The target is a helix-turn-helix domain-containing protein from Enterobacterales.

Target sequence: MMNQVIQRAIDIVGSQSELARRVGTGQPSVSKWLYGAEISSRFISEIVTATDGKVSAAEILNSMTRAKAR

Starting antibody Fv, numbered sequentially along each chain: VH: QVQLVQSGAEVKKPGASVKVSCKAFGYTSTNYAIHWVRQAPGQGLEWVGWINFRIGYTRYAQKFQGRVTMTRDTSISTAYMELSRLRSDDTAVYYCARSETGLDGVRLDYWGQGTMVTVSS VL: DIQMTQSPSSVSASVGDRVTIACQASQSISNNLNWYQQRPGKAPQLLIYKASTLQSGVPSRFSGSGSGTDFTLTINSLQPEDFATYYCQQGEVSPRTFGGGTKLEIK

Co-folded model of the target and the binder:
Amino acid sequence: MMNQVIQRAIDIVGSQSELARRVGTGQPSVSKWLYGAEISSRFISEIVTATDGKVSAAEILNSMTRAKAR
Amino acid sequence: QVQLVQSGAEVKKPGASVKVSCKAFGYTSTNYAIHWVRQAPGQGLEWVGWINFRIGYTRYAQKFQGRVTMTRDTSISTAYMELSRLRSDDTAVYYCARSETGLDGVRLDYWGQGTMVTVSS
Amino acid sequence: DIQMTQSPSSVSASVGDRVTIACQASQSISNNLNWYQQRPGKAPQLLIYKASTLQSGVPSRFSGSGSGTDFTLTINSLQPEDFATYYCQQGEVSPRTFGGGTKLEIK
């Protein structure tokens, strides 16, 4: 099941490569996050910044606990 | 089939503003962005900015920051670009073009017919 | 910003010729390179995306290659309708930047 918070971040910035470039990682890492991989804490603030705060740190953290809880 | 139809040509004086519209037909999803690209006579393509059609988020090229505003009306599938404080070097054809959001990168798969904006004394 | 450098700025060729147009990015853009054709008086049209994937409806005589910073568009067996201006454009990151264009003229 896709991470809906990361999907929203991607849609906000326009593409997976855009998000990856803004947060300082590769597009494959963003793809892995989208499909449920854990997001290193060092990227959480970068995603918030990349989306101009439209995605919050709390949303990202909660998205990882919902994915695990199934 | 997706089609983008733009408003008609405009003639403006320096210092005025222009607002160009771009209406999408043939697809009802709002998961796209509208980009604005201009082309001065005999010149290449220059990206002005874009608007995420679903959420209204915008980004502008630095050259246009402070003079351009992009908006949209989701109920009539129409995006707008307004450029203010016009000067003669803003004379160009202004195109709207669509990209699907959420892909690995961005490509402009459908283009409007263009709107000629002429700025002259 | 990522600068896109296109060469040559113009090329003269005959119907039936093979033409190659180059595009270079100032930073790696992976394979996020698009090619557009613009016929005189018309809007640009997407030809190729992701460096080498043909857009639906584009004739197979068009092909693209490259990754990273160096890309080429090849037109095999030129047809009369191919005389147009060609632009590359990077789809990796904002701002979207275009090459300066290559005008393809009949010899």

All structures and mutation effects described here are computed predictions, not measurements.

## Trial 1

Heavy-chain Asp104 rests against target Gln27 and hydrogen-bonds through its backbone to target Ser17, while light-chain Val93 contacts target Glu18 and Arg21. What follows from heavy-chain D104S with light-chain V93A?

Prediction: The variant underperforms the starting design in silico and cannot be placed reliably on the target. Both side chains shrink, so lost packing at either site may be responsible.

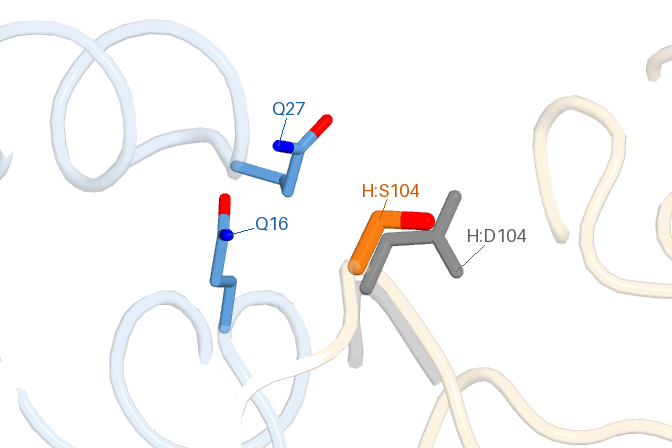
Heavy-chain D104S near target Gln16 and Gln27, with the old side chain gray, the new one orange and target residues blue. Only one of the repeated predictions is pictured each time, with dashes for its possible hydrogen bonds; the discussion ignores those that don't recur across predictions.

## Trial 2

Heavy-chain Gly102, in CDR-H3, shares a backbone hydrogen bond with target Gly14. What does G102L do?

Prediction: This design is expected to be a much stronger binder and becomes the running best. Leucine lies against target Met2 and Gln7, and its backbone bonds to target Gln16, which heavy-chain Leu103 releases. Heavy-chain Asn31 and Asn52 gain hydrogen bonds to target Gln7 and Asp11, respectively. The nonpolar side chain probably covers surface that glycine leaves exposed.

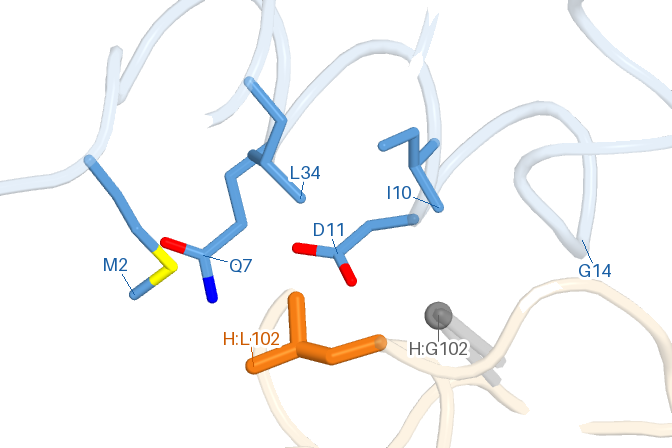
Heavy-chain G102L among target Met2, Gln7, Ile10, Asp11, Gly14 and Leu34.

## Trial 3

Heavy-chain Trp50, in CDR-H2, covers target Gly14. Light-chain Glu92, in CDR-L3, lies along target Arg21 and forms a salt bridge with it. How does heavy-chain W50F with light-chain E92Y fare?

Prediction: It greatly underperforms the running best in silico, and no dependable complex emerges. The smaller ring, the lost negative charge or both could be the cause.

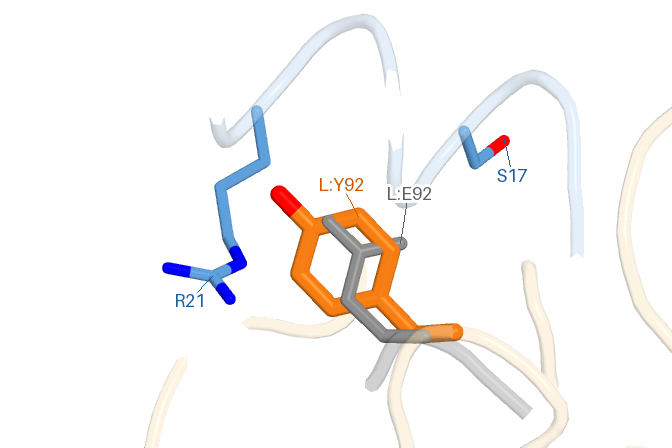
Light-chain E92Y beside target Ser17 and Arg21.

## Trial 4

Heavy-chain Asn31, in CDR-H1, hydrogen-bonds to target Gln7. What is the effect of N31H?

Prediction: A weaker binder is expected. Histidine leans on target Gln7 and bonds to target Asp11 instead, while heavy-chain Asn52 loses a hydrogen bond to that aspartate. The larger side chain may disturb this polar network, outweighing contacts gained elsewhere.

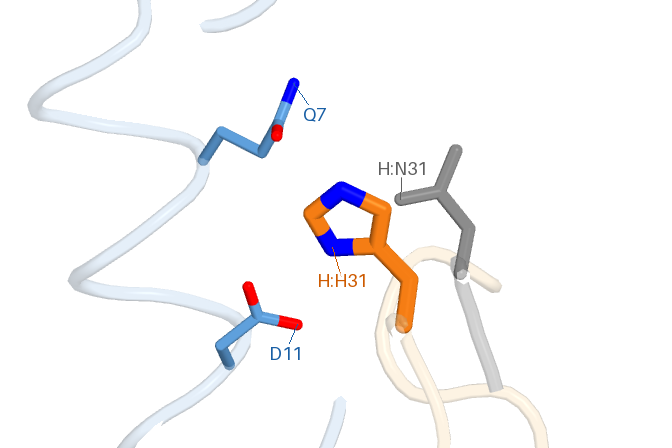
Heavy-chain N31H with target Gln7 and Asp11.

## Trial 5

Light-chain Arg96, in CDR-L3, forms a salt bridge with target Glu18. What happens with R96A?

Prediction: The mutant underperforms in silico. Alanine makes no lasting target contact, and light-chain Gln27 and Ser28 lose their hydrogen bonds to target Arg21. The charge pair likely helps position the light chain against this helix.

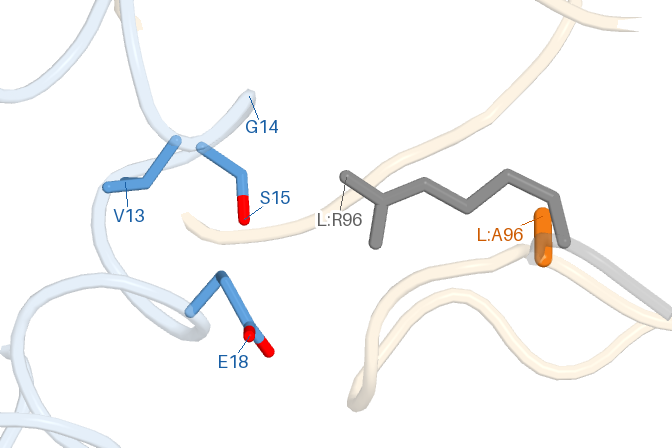
Light-chain R96A near target Val13, Gly14, Ser15 and Glu18.

## Trial 6

Heavy-chain Tyr32, in CDR-H1, has no consistent target contact, and heavy-chain Val106, in CDR-H3, only grazes target Gly14 and Ser15. What comes of Y32F with V106P?

Prediction: The pair outperforms the running best in silico, and both mutations are carried forward with G102L. Phenylalanine still makes no lasting contact, but proline settles against target Ser15 and Ser17. Heavy-chain Trp50 regains contact with target Val13, while heavy-chain Asp104 loses its backbone bonds to target Ser17. Proline may stiffen the loop in a close-fitting shape, though this trial cannot separate the mutations.

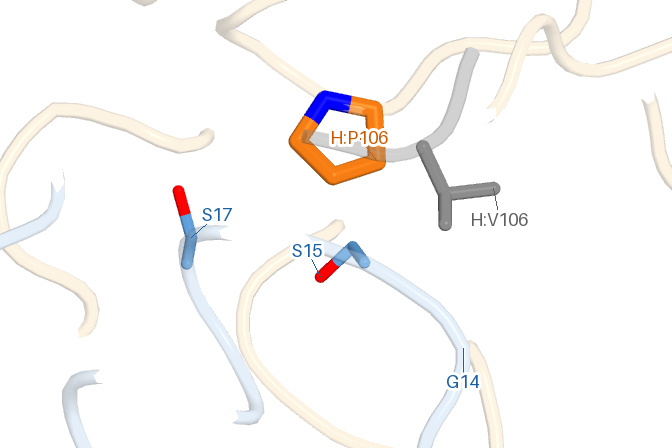
Heavy-chain V106P beside target Gly14, Ser15 and Ser17.

## Trial 7

Heavy-chain Asn31 bonds to target Gln7, and heavy-chain Leu102 contacts target Met2, Gln7 and Gln16. How do N31R and L102Y perform together?

Prediction: The result is expected to be a much weaker binder, and its position on the target is uncertain. Either larger side chain might crowd the area around target Gln7.

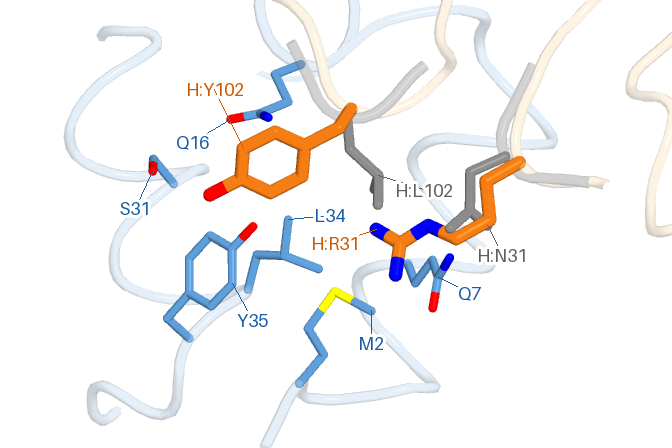
Heavy-chain L102Y and N31R, laid onto the earlier design's pose, near target Met2, Gln7, Gln16, Leu34 and Tyr35.

## Trial 8

Heavy-chain Thr101, in CDR-H3, brushes target Ile10, Asp11, Gly14 and Gln16. Light-chain Val93 sits against target Glu18 and Arg21. What do heavy-chain T101Q and light-chain V93H bring?

Prediction: In silico, the variant underperforms by a wide margin. Without a reliable pose, contacts cannot explain why, although one or both sites may lack room for a bigger polar residue.

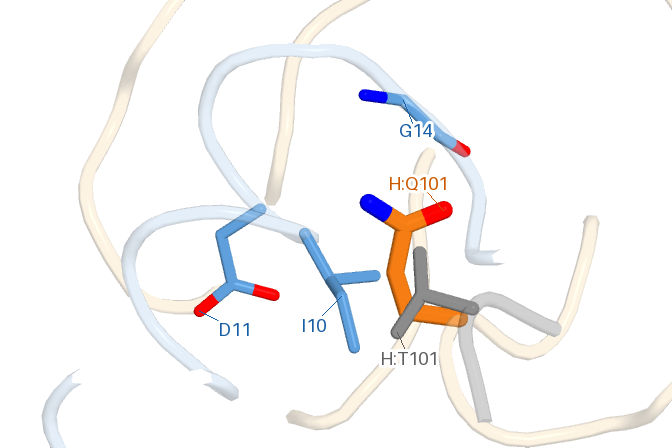
Heavy-chain T101Q with target Ile10, Asp11 and Gly14.

## Trial 9

Heavy-chain Asn31 bonds to target Gln7, and light-chain Arg96 pairs with target Glu18. What if heavy-chain N31R is combined with light-chain R96Y?

Prediction: A much weaker binder is expected. The new arginine keeps a bond to target Gln7 and adds a salt bridge with target Asp11, while tyrosine hydrogen-bonds to target Glu18. As with N31H, heavy-chain Asn52 loses its bond to the Asp11 side chain. That disruption, or trading a charge pair for a neutral hydrogen bond, may outweigh the gains.

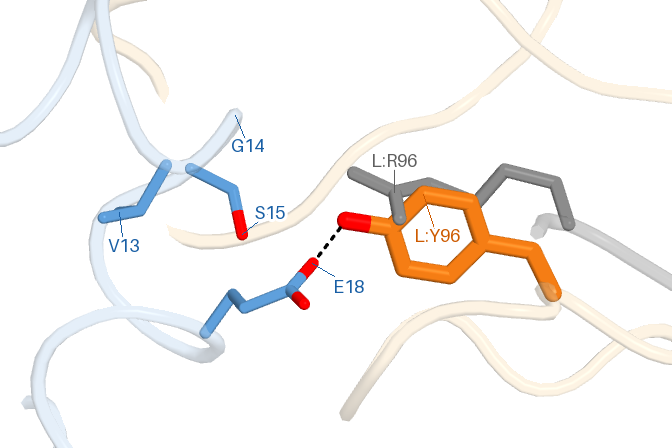
Light-chain R96Y near target Val13, Gly14, Ser15 and Glu18.

## Trial 10

Heavy-chain Trp50 covers target Val13 and Gly14, while heavy-chain Leu102 meets target Met2, Gln7 and Gln16. What results from W50N with L102D?

Prediction: This pair heavily underperforms in silico and yields no trustworthy binding geometry. Both mutations replace largely nonpolar side chains with short polar ones, which probably cover less surface and cost more to bury.

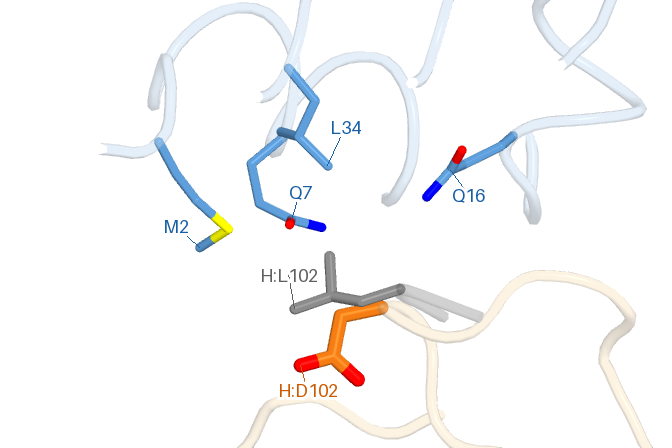
Heavy-chain L102D among target Met2, Gln7, Gln16 and Leu34.

## Trial 11

Heavy-chain Tyr57, in CDR-H2, rests on target Ile12 and Lys54. How does Y57K compare?

Prediction: The mutant is expected to be a far weaker binder, with no well-defined placement. Lysine lacks the flat ring that presumably suits target Ile12, and its positive charge may repel target Lys54.

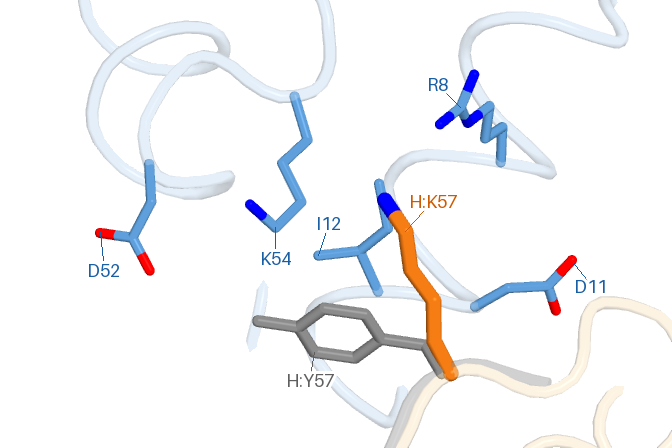
Heavy-chain Y57K, laid onto the earlier design's pose, with target Arg8, Asp11, Ile12, Asp52 and Lys54.

## Trial 12

Heavy-chain Pro106 fits against target Ser15 and Ser17, and light-chain Glu92 both packs against and pairs with target Arg21. What happens with heavy-chain P106V plus light-chain E92D?

Prediction: The combination sharply underperforms in silico. Valine only skims target Gly14 and Ser15, and aspartate keeps the salt bridge but loses the packing. Light-chain Gln27 also loses its bond to target Arg21. A looser fit at both sites is a plausible cause.

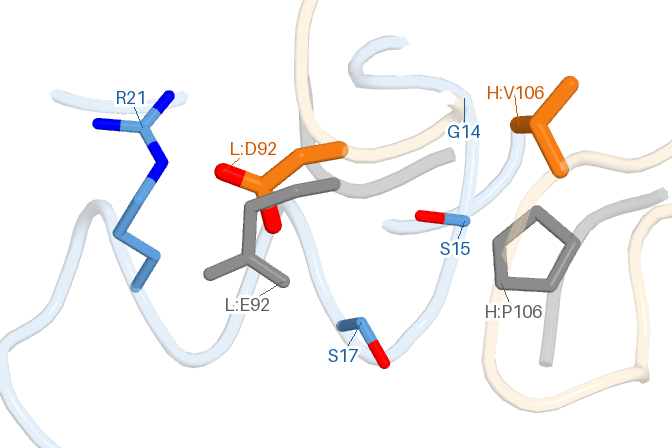
Light-chain E92D and heavy-chain P106V with target Gly14, Ser15, Ser17 and Arg21.

## Trial 13

Heavy-chain Arg54, in CDR-H2, lies against target Gln7 and forms a salt bridge with target Asp11. What does R54K change?

Prediction: This variant is expected to be a weaker binder. Lysine retains the salt bridge but gives up the contact with target Gln7, which also loses its bond to heavy-chain Asn31. Arginine's broad guanidinium group seems to supply shape as well as charge.

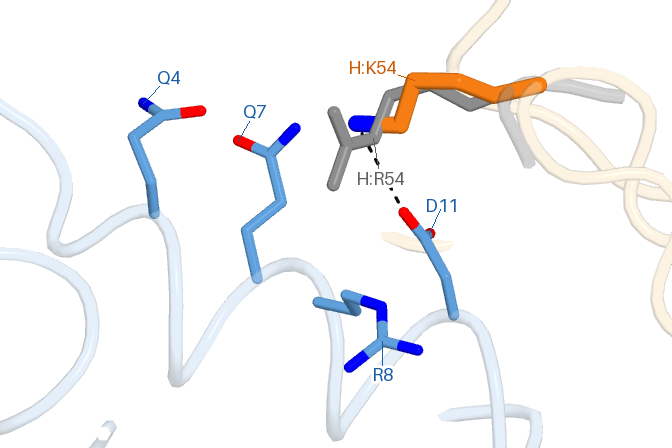
Heavy-chain R54K beside target Gln4, Gln7, Arg8 and Asp11.

## Trial 14

Light-chain Glu92 runs alongside target Arg21 and pairs with its charge. How does E92D fare alone?

Prediction: It underperforms the running best in silico. Aspartate makes only glancing contact with target Ser15, Ser17, Glu18 and Arg21, so glutamate's extra reach probably matters. The loss is smaller than in trial 12, suggesting that heavy-chain Pro106 makes its own contribution.

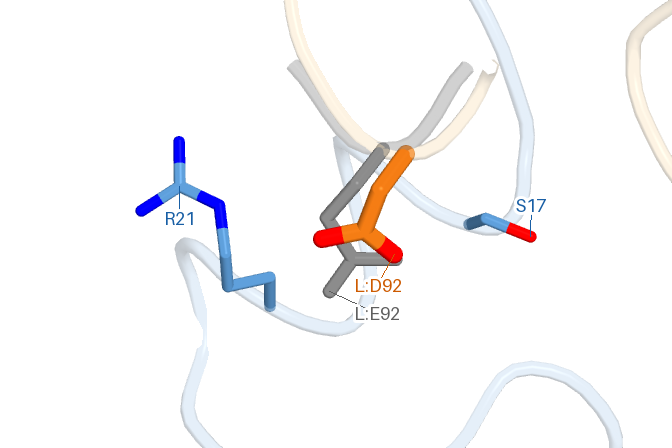
Light-chain E92D near target Ser17 and Arg21.

## Trial 15

Heavy-chain Arg54 contacts target Gln7 and pairs with target Asp11, while light-chain Arg96 pairs with target Glu18. What follows from heavy-chain R54K with light-chain R96Y?

Prediction: A much weaker binder is expected, and the complex cannot be modelled with confidence. R54K alone costs less, which points to an added penalty from R96Y, perhaps through the lost positive charge.

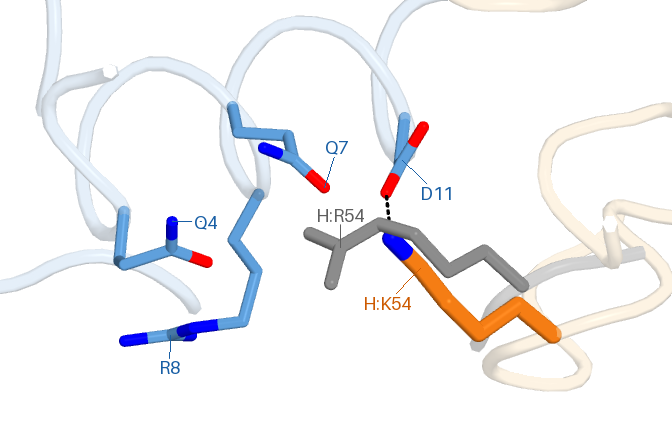
Heavy-chain R54K with target Gln4, Gln7, Arg8 and Asp11.

## What the predictions favor

The overall best design comes from trial 6 and carries heavy-chain Y32F, G102L and V106P. It is expected to be a much stronger binder than the starting design, although its modelled interface is only moderately confident.

Final sequence: VH: QVQLVQSGAEVKKPGASVKVSCKAFGYTSTNFAIHWVRQAPGQGLEWVGWINFRIGYTRYAQKFQGRVTMTRDTSISTAYMELSRLRSDDTAVYYCARSETLLDGPRLDYWGQGTMVTVSS VL: DIQMTQSPSSVSASVGDRVTIACQASQSISNNLNWYQQRPGKAPQLLIYKASTLQSGVPSRFSGSGSGTDFTLTINSLQPEDFATYYCQQGEVSPRTFGGGTKLEIK

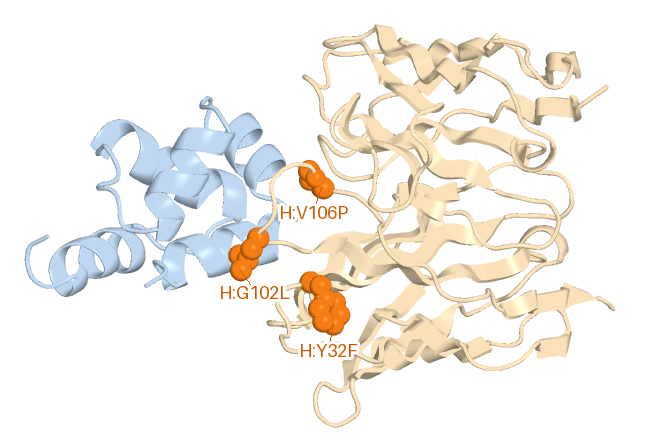
The final complex, with the target pale blue, the binder pale orange and side chains that differ from the start as orange spheres.

In heavy-chain CDR-H3, the predictions favor moderately sized nonpolar side chains: most clearly Leu102 against target Met2 and Gln7, and probably Pro106 against target Ser15 and Ser17. The heavy-chain aromatics Tyr57 and Trp50 cover target Ile12 through Gly14, though the case for Trp50 rests on paired mutations.

Around these, the favored design meets target charges with long, oppositely charged side chains: heavy-chain Arg54 for target Asp11, light-chain Arg96 for target Glu18, and light-chain Glu92 for target Arg21. A small amide, heavy-chain Asn31, suits target Gln7.

The predictions argue against removing or shortening those charged side chains, even with the charge preserved, and against lysine at heavy-chain 57 or histidine at heavy-chain 31. Tyrosine or aspartate at heavy-chain 102 and replacements for light-chain Val93 also look unfavorable, but none is tested alone.